Designing a minibinder for a hemerythrin-like protein from Bacteroidota

This site on a hemerythrin-like domain-containing protein from Bacteroidota poses a problem of mixed chemistry. Aromatic and aliphatic side chains on its helices lie among lysines and other polar groups, next to an N-terminal loop with exposed backbone. A binder has to cover the greasy parts without stranding the polar ones away from water.

The target sequence: MSKEFFIWRDNFSVGNQIIDDQHKKLIAIINRLYQSYMDKKQVDEISSIMKELADYTRYHFTTEENLIREKKYPFIAEHIKEHDFFIEELRNFKEQFDSSPSILTLKVMTFLQKWLKEHILVNDQKYKEYIVR

The starting design, a 94-residue minibinder: MEEILEHLAEILRDSESAREAFKKAREEVKGSESLEEAEEIVDEFRDSVPDDDWDANFLFGILPGLLKEAGISLREFKRFMDRIKEEGERLMRQ

Predicted starting complex, target first:
């Protein structure tokens, strides 16, 4: 049976459709990464999806940072540091995967689940009151 | 491997639904006699978890991945599940 690895829930919303749609797209890319791994797709295909994830994440973070900067979110510096850490970790995982693809995908999925929950359910919720006004 | 164990144990600490499903799955896997049987058991539990239960879905998505990848024996898989249970209980006592 086919079952998605991460499913959007309504309590993930930050009250901004642009950001919410981008979070849904991030989840969709992560689900494709998992399914490609479970389908035993070629290393090049999995590596391409990891690059797509990194590229889209950078785009999403830029959108998010511009919005919360415009709304004068007081903890934006800390938020950007978390974004930078995630981008660097994704880059490191992709490099490791390209050189040694073994079980690394499960490690990446573990990191992504932990980070995505923290990003969406905790950190992004902190700025919600600044952007929904 | 250790990073995966730690995260799954945190899921058991933080999610009652994931913890209850894992407990039942572990008991059935204890009785299994082959990797194929263990895989079938885990797949059945994955299918039974509600789609919107993110923690349980992750837990039951990772377990089949381990069975596919590591050259893991049935004994090693059972021990890994035991370790997840033990570490989850330790985290809950904190």
């Amino acid at each position: 049976m086919s079952k998605e690895f991460f499913i959007w829930r309504d309590n993930f919303s930050v009250g901004n459709q642009i950001i919410d749609d981008q979070h849904k797209k991030l989840i969709a890319i992560i689900n494709r990464l998992y399914q490609s791994y479970m389908d035993k797709k070629q290393v090049d295909e999995i590596s391409s999806i990891m690059k797509e994830l990194a590229d889209y994440t950078r785009y999403h973070f830029t959108t998010e940072e511009n919005l919360i900067r415009e709304k004068k979110y007081p903890f934006i510096a800390e938020h950007i540091k978390e974004h930078d850490f995630f981008i660097e970790e994704l880059r490191n995982f992709k490099e490791q995967f390209d050189s040694s693809p073994s079980i690394l995908t499960l490690k990446v999925m573990t990191f992504l689940q932990k980070w995505l929950k923290e990003h969406i359910l905790v950190n992004d919720q902190k700025y919600k009151e600044y952007i929904v006004r | 491997m250790e990073e995966i164990l730690e995260h799954l144990a945190e899921i058991l600490r933080d999610s009652e639904s994931a913890r209850e499903a894992f407990k039942k799955a572990r008991e059935e896997v204890k009785g299994s006699e082959s990797l194929e049987e263990a895989e079938e058991i885990v797949d059945e539990f994955r299918d039974s978890v509600p789609d919107d239960d993110w923690d349980a879905n992750f837990l039951f998505g990772i377990l089949p991945g381990l069975l596919k990848e590591a050259g893991i024996s049935l004994r090693e898989f059972k021990r890994f599940m035991d370790r997840i249970k033990e570490e989850g209980e330790r985290l809950m006592r904190q």

All structures and effects here come from a prediction model rather than measurement, so real binding may differ. Each step mutates the binder and is compared with the working design, the best one so far.

Step 1. Mutating aspartate 55 to asparagine leaves predicted binding about the same. In the binder's fourth helix, Asp55 forms a salt bridge with target Lys117 and a hydrogen bond to target Gln113. The neutral amide keeps only a hydrogen bond to the lysine, which suggests that the charge is dispensable. Asp55 stays.

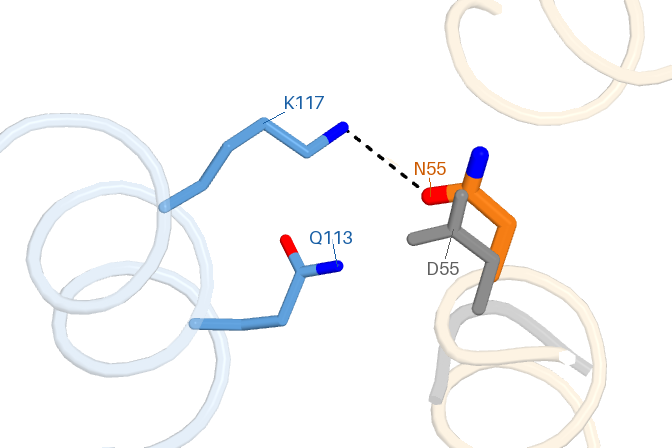
Aspartate 55 to asparagine beside target Gln113 and Lys117, with the old side chain in gray, the new one in orange and target residues in blue. The close-ups each come from a single predicted structure, whose polar contacts are dashed; the description keeps to bonds found in a majority of the models.

Step 2. Proline 64 to leucine, in the same helix, is predicted to be tolerated, with no real gain. Proline only grazes target Met38, whereas leucine packs against it. However, binder Gly65 loses its backbone hydrogen bond to target Tyr37, and the changes may cancel. The working design is unchanged.

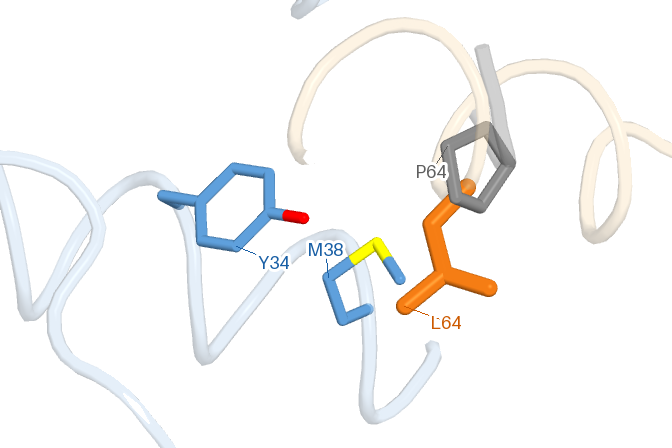
Proline 64 to leucine, with target Tyr34 and Met38.

Step 3. With aspartate 51 changed to glycine, the modelled interaction is about as strong as before. This loop residue gives up a salt bridge with target Lys3 and most of its contact with target Ile7, which binder Trp54 now reaches. The salt bridge seems to add little, as is common near solvent. The mutation is not kept.

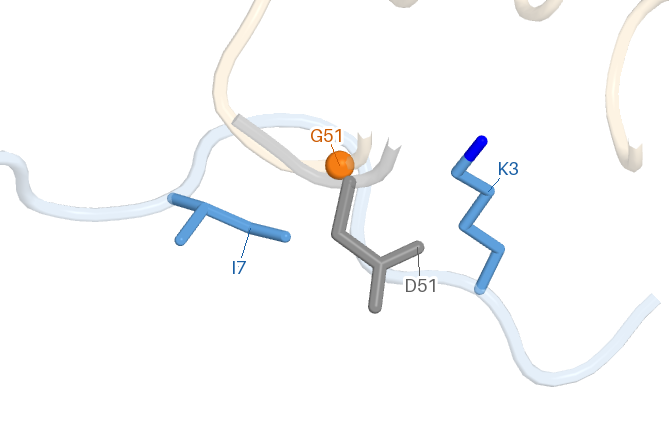
Aspartate 51 to glycine, with target Lys3 and Ile7.

Step 4. Glutamate 69 to leucine is predicted to improve binding greatly. In the loop after the fourth helix, glutamate lies against target Tyr37 and hydrogen bonds to it. Leucine instead packs on target Ser102, Ile103 and Leu106, and burying this largely hydrophobic patch probably explains the gain. Binder Leu66 loses touch with target Leu106, but binder Lys68, Arg46 and Trp54 add contacts with target Tyr37, Tyr34 and Gln113, respectively. Leu69 joins the working design.

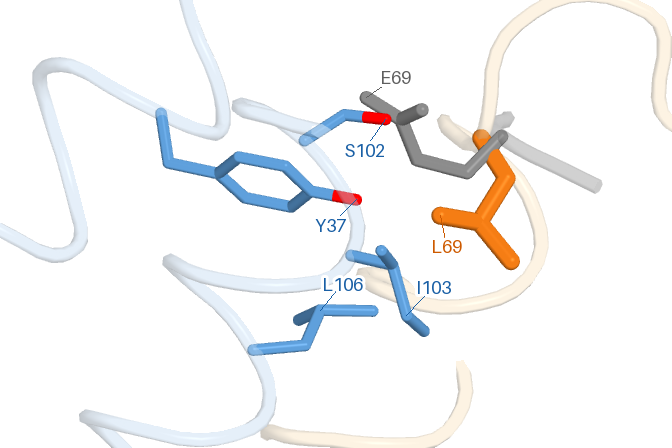
Glutamate 69 to leucine, with target Tyr37, Ser102, Ile103 and Leu106.

Step 5. Changing asparagine 57 to histidine and phenylalanine 58 to tyrosine gives a much poorer predicted binder. Both sit in the fourth helix. Histidine trades a hydrogen bond to target Lys3 for packing on that lysine and target Ile7. Tyrosine hydrogen bonds to target Thr110 but loses the phenylalanine's contacts with target Phe6 and Met109. Backbone hydrogen bonds from binder Arg46 and Gly65 also disappear. The added hydroxyl may sit badly on this greasy surface, though either mutation could be responsible. Both are dropped.

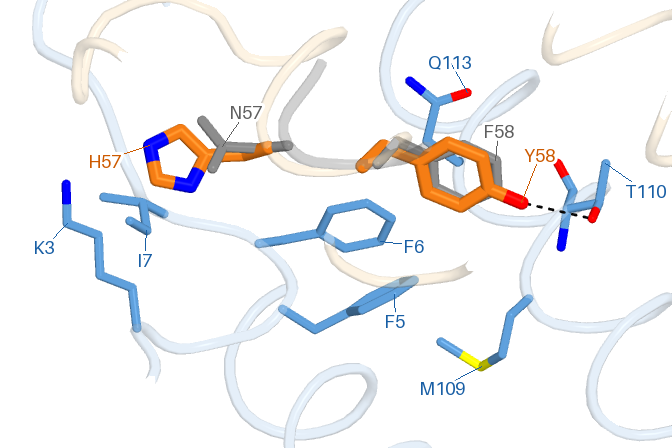
Asparagine 57 to histidine and phenylalanine 58 to tyrosine, with target residues including Lys3, Phe6, Met109 and Thr110.

Step 6. Tryptophan 54 to methionine, in the fourth helix, is expected to make a stronger binder. The indole touches target Phe6, Phe12, Gln113, Leu116 and Lys117. Methionine keeps Phe12 and Lys117 and reaches target Leu121. Binder Phe58 leaves target Met109, while binder Ile62 and Leu66 settle onto target Leu106. A slim, flexible side chain may let the whole helix seat better. Met54 is carried forward.

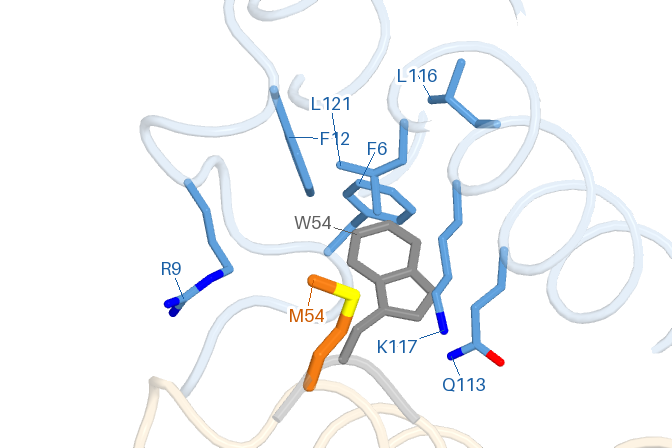
Tryptophan 54 to methionine, with target residues including Phe6, Phe12, Lys117 and Leu121.

Step 7. When glycine 61 becomes alanine, the modelled interaction gets weaker. Glycine, midway along the fourth helix, makes a backbone hydrogen bond to target Tyr34. Alanine keeps it and adds packing on that ring and target Phe5, so the contacts alone do not explain the loss. The helix may pass too close to the target for even a methyl group. Gly61 remains.

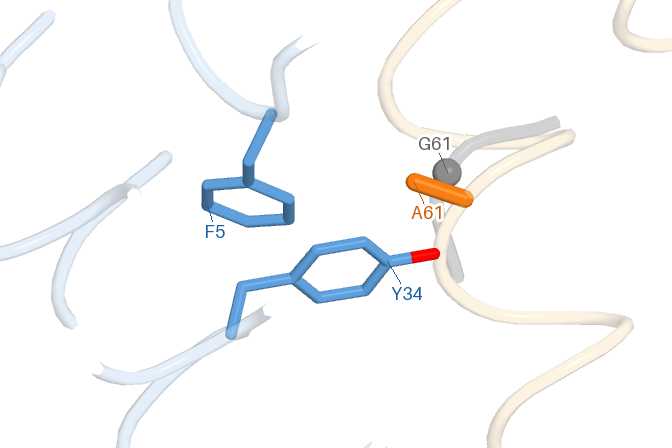
Glycine 61 to alanine, with target Phe5 and Tyr34.

Step 8. Isoleucine 4 to leucine, together with arginine 46 to tyrosine, is predicted to impair binding severely. In the first helix, the leucine touches target Thr110 in place of target Leu106 and Lys107. In the third helix, Arg46 hydrogen bonds to the backbone of target Lys3 and both packs on and hydrogen bonds to target Tyr34. The tyrosine lies against target Met1 and Lys3, leaving Tyr34 behind. Either loss could matter, and neither mutation is kept.

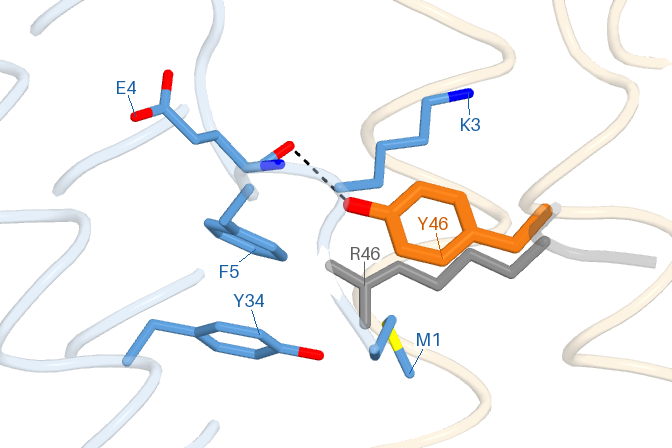
Arginine 46 to tyrosine, with target Met1, Lys3, Glu4, Phe5 and Tyr34.

Step 9. Pairing arginine 46 to tyrosine with phenylalanine 58 to valine is predicted to be very damaging. The tyrosine hydrogen bonds to the backbone of target Lys3 and Glu4 but again misses target Tyr34. Phe58 now spans target Phe6, Gln113 and Lys117, of which the short valine reaches only Gln113. Both positions lose an aromatic partner, so the blame cannot be divided. The pair is discarded.

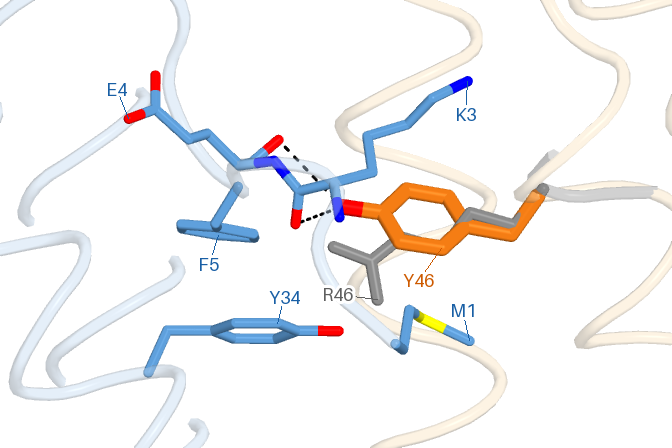
Arginine 46 to tyrosine, with target Met1, Lys3, Glu4, Phe5 and Tyr34.

Step 10. Methionine 1 to tryptophan with aspartate 51 to arginine is expected to yield a far weaker binder. The binder's N-terminal methionine packs on target Ile103, but tryptophan finds no stable partner. Arginine moves the loop's salt bridge from target Lys3 to target Glu4, and binder Ile62 leaves target Leu106. Since glycine is tolerated at 51, losing aspartate is an unlikely cause. Lost hydrophobic packing or the new positive charge could be. The working design stands.

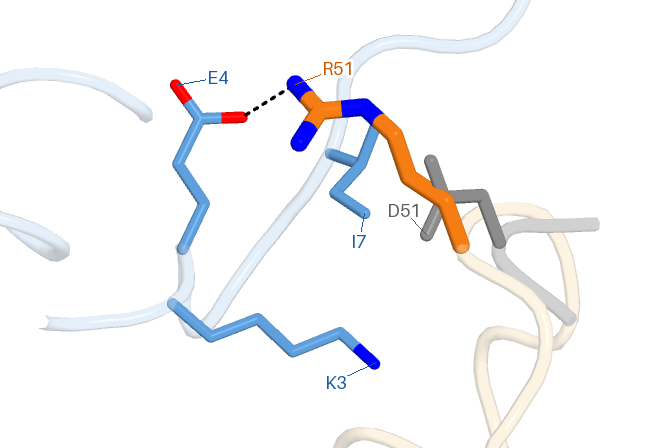
Aspartate 51 to arginine, with target Lys3, Glu4 and Ile7.

Step 11. Glycine 61 to phenylalanine makes a poorer predicted binder. The ring packs on target Lys3, Glu4, Phe5 and Tyr34, while binder Arg46 loses its hold on Tyr34 and its hydrogen bond to the Lys3 backbone. The ring appears to compete with the arginine for space. Together with the alanine result, this suggests that position 61 has no room to spare, and glycine is retained.

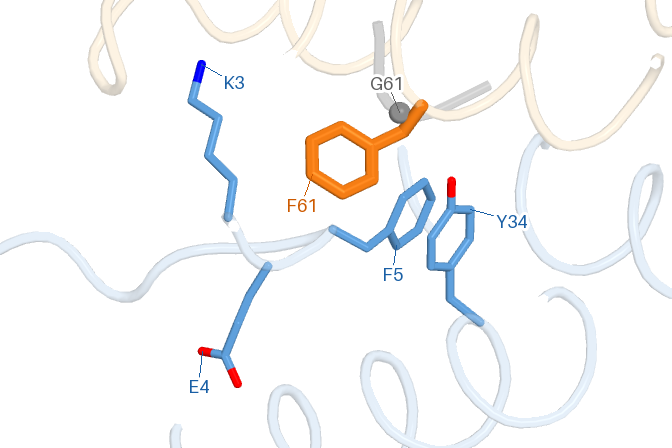
Glycine 61 to phenylalanine, with target Lys3, Glu4, Phe5 and Tyr34.

Step 12. On its own, phenylalanine 58 to isoleucine makes the modelled interaction much weaker. Like valine, isoleucine touches target Gln113 but not target Phe6 or Lys117. Hydrophobicity alone is apparently not enough. Every replacement so far, tyrosine included, loses target Phe6, which points to the value of this particular ring-to-ring fit. Phe58 stays.

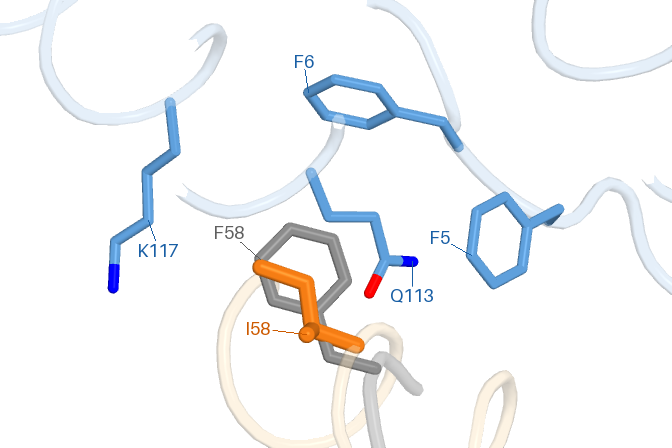
Phenylalanine 58 to isoleucine, with target Phe5, Phe6, Gln113 and Lys117.

Step 13. Leucine 66 to threonine, late in the fourth helix, is predicted to impair binding sharply. Leucine packs on target Leu106, which the shorter, more polar threonine hardly reaches. Binder Met54 and Phe58 pick up target Leu116 and Met109, but contacts with target Phe12, Tyr34 and Tyr37 are lost. Leu66 may therefore both cover the hydrophobic patch and help position the helix, and it stays in place.

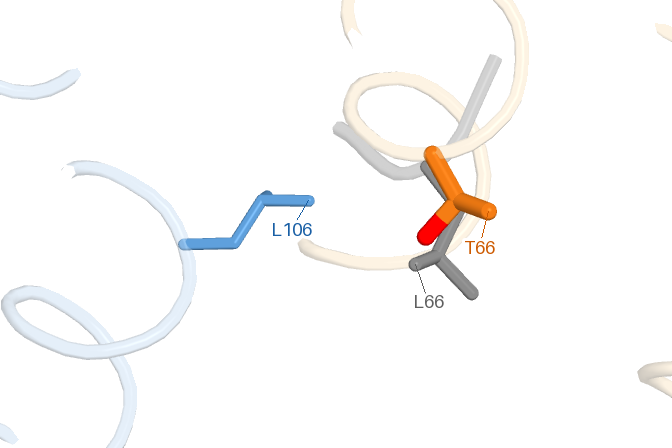
Leucine 66 to threonine, with target Leu106.

Step 14. Mutating arginine 46 to glutamate gives a far poorer predicted binder. Only the hydrogen bond from the residue's own backbone to target Lys3 survives. The side chain's contacts with the Lys3 backbone and target Tyr34 vanish, and binder Ile62 comes off target Leu106. A carboxylate cannot donate hydrogen bonds as arginine does, covers a ring poorly and may be repelled by target Glu4. The mutation is set aside.

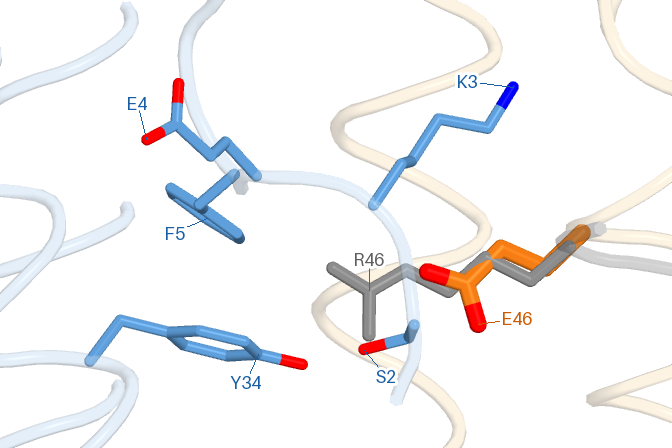
Arginine 46 to glutamate, with target Ser2, Lys3, Glu4, Phe5 and Tyr34.

Step 15. The combination of arginine 46 to tyrosine and lysine 68 to valine is predicted to be highly damaging. In the working design, Arg46 holds target Lys3 and Tyr34, and Lys68 lays its long chain on target Tyr37 and Met38 at the end of the fourth helix. The mutant cannot be placed reliably on the target, so there are no new contacts to explain the result. Neither mutation goes forward.

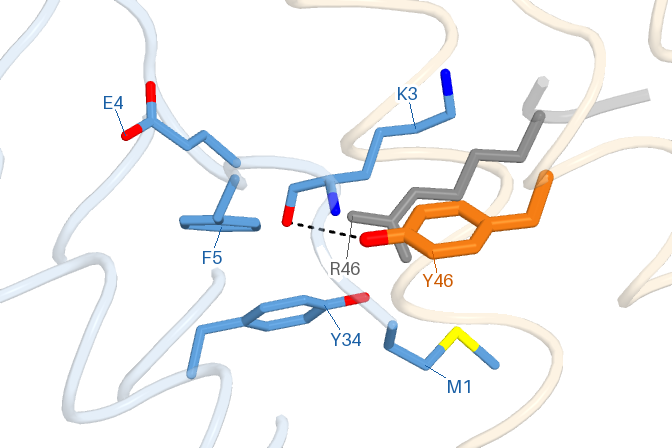
Arginine 46 to tyrosine, with target Met1, Lys3, Glu4, Phe5 and Tyr34.

Step 16. With arginine 46 to lysine and leucine 69 to alanine, the design is expected to be a weaker binder. Lysine still hydrogen bonds to target Tyr34 and touches target Ser2, but no longer packs on the ring. Alanine only brushes target Ser102 and Tyr37, giving up target Ile103 and Leu106, and binder Ile62 also loses Leu106. Uncovering that patch is a plausible cause given step 4, although the lysine may contribute. Both mutations are dropped.

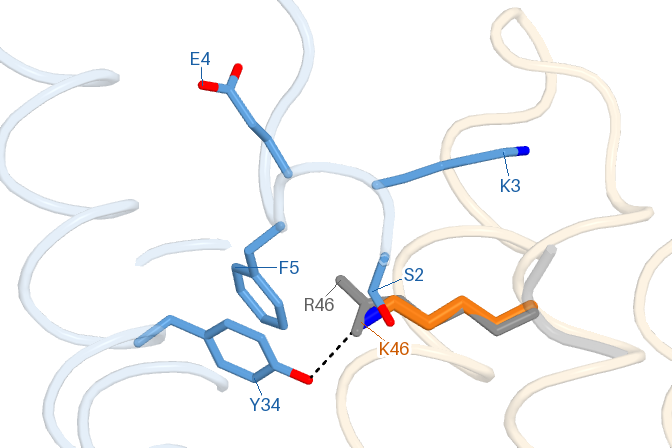
Arginine 46 to lysine, with target Ser2, Lys3, Glu4, Phe5 and Tyr34.

Step 17. Arginine 46 to tryptophan plus alanine 70 to proline is predicted to be advantageous. Tryptophan keeps the backbone hydrogen bond to target Lys3 and spreads its indole over target Lys3, Glu4, Phe5 and Tyr34. Unlike tyrosine or glutamate here, it stays in touch with Tyr34. Proline swaps a backbone hydrogen bond to target Ser102 for packing against it, and may stiffen the loop beside binder Leu69. Binder Ile4 and Ile62 also gain contact with target Thr110. The credit cannot be assigned to either mutation alone, and both enter the working design.

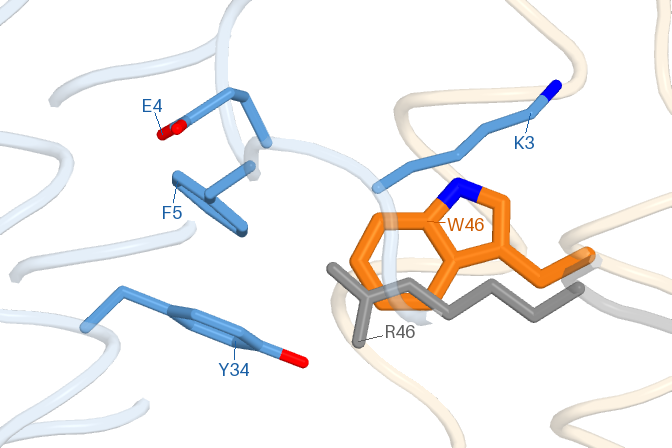
Arginine 46 to tryptophan, with target Lys3, Glu4, Phe5 and Tyr34.

Step 18. Lysine 68 to phenylalanine is predicted to impair binding. The ring keeps the lysine's contacts with target Tyr37 and Met38 and adds target Lys40, while binder Trp46 loses target Glu4. These small shifts do not clearly explain the result, though a long, flexible chain with a charged tip may suit this edge better. Lys68 is kept.

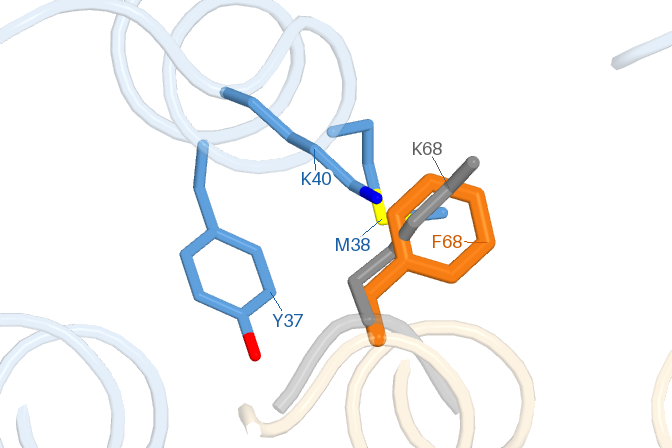
Lysine 68 to phenylalanine, with target Tyr37, Met38 and Lys40.

Step 19. Aspartate 51 to tyrosine with aspartate 55 to glutamate makes little difference to the modelled interaction. Tyrosine loses the salt bridge with target Lys3, still packs on target Ile7 and makes a backbone hydrogen bond to target Arg9. Glutamate preserves the salt bridge with target Lys117. As in steps 1 and 3, these positions seem forgiving. The working design is left as it is.

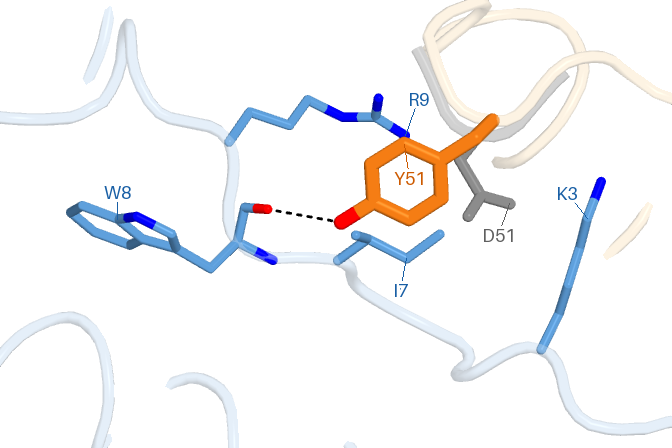
Aspartate 51 to tyrosine, with target Lys3, Ile7, Trp8 and Arg9.

The best design overall is the one from step 17. It carries Trp46, Met54, Leu69 and Pro70, has a confidently modelled interface and is expected to be a much stronger binder than the starting design.

Its sequence: MEEILEHLAEILRDSESAREAFKKAREEVKGSESLEEAEEIVDEFWDSVPDDDMDANFLFGILPGLLKLPGISLREFKRFMDRIKEEGERLMRQ

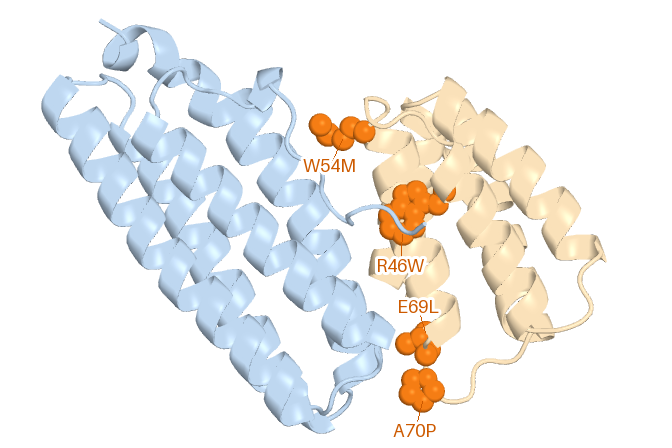
The final complex, with the target in pale blue, the binder in pale orange and the side chains that differ from the start as orange spheres.

For this target, the predictions favor well-fitted hydrophobic packing along the binder's fourth helix and the loop after it. Leucines at binder positions 66 and 69 cover the patch around target Leu106, with Leu69 extending to target Ile103. Position 58 is best as phenylalanine against target Phe6, and position 54 does better with flexible methionine than with tryptophan near target Phe12 and Leu121. Binder position 46 appears to need a large side chain that reaches target Tyr34 while its backbone holds target Lys3. Arginine serves, and tryptophan accompanied by Pro70 does better. Glycine is preferred at binder position 61 and lysine at 68, whereas the salt bridges from 51 and 55 seem optional.

The predictions argue against added bulk at binder position 61, a branched aliphatic residue at 58, threonine at 66, glutamate at 46 or 69, and phenylalanine at 68. Tyrosine at 46 fares badly in every pairing, though it is never tested alone. Extra contacts do not by themselves improve predicted binding here, and the modelled gains come where a side chain seems to fit without crowding its neighbors.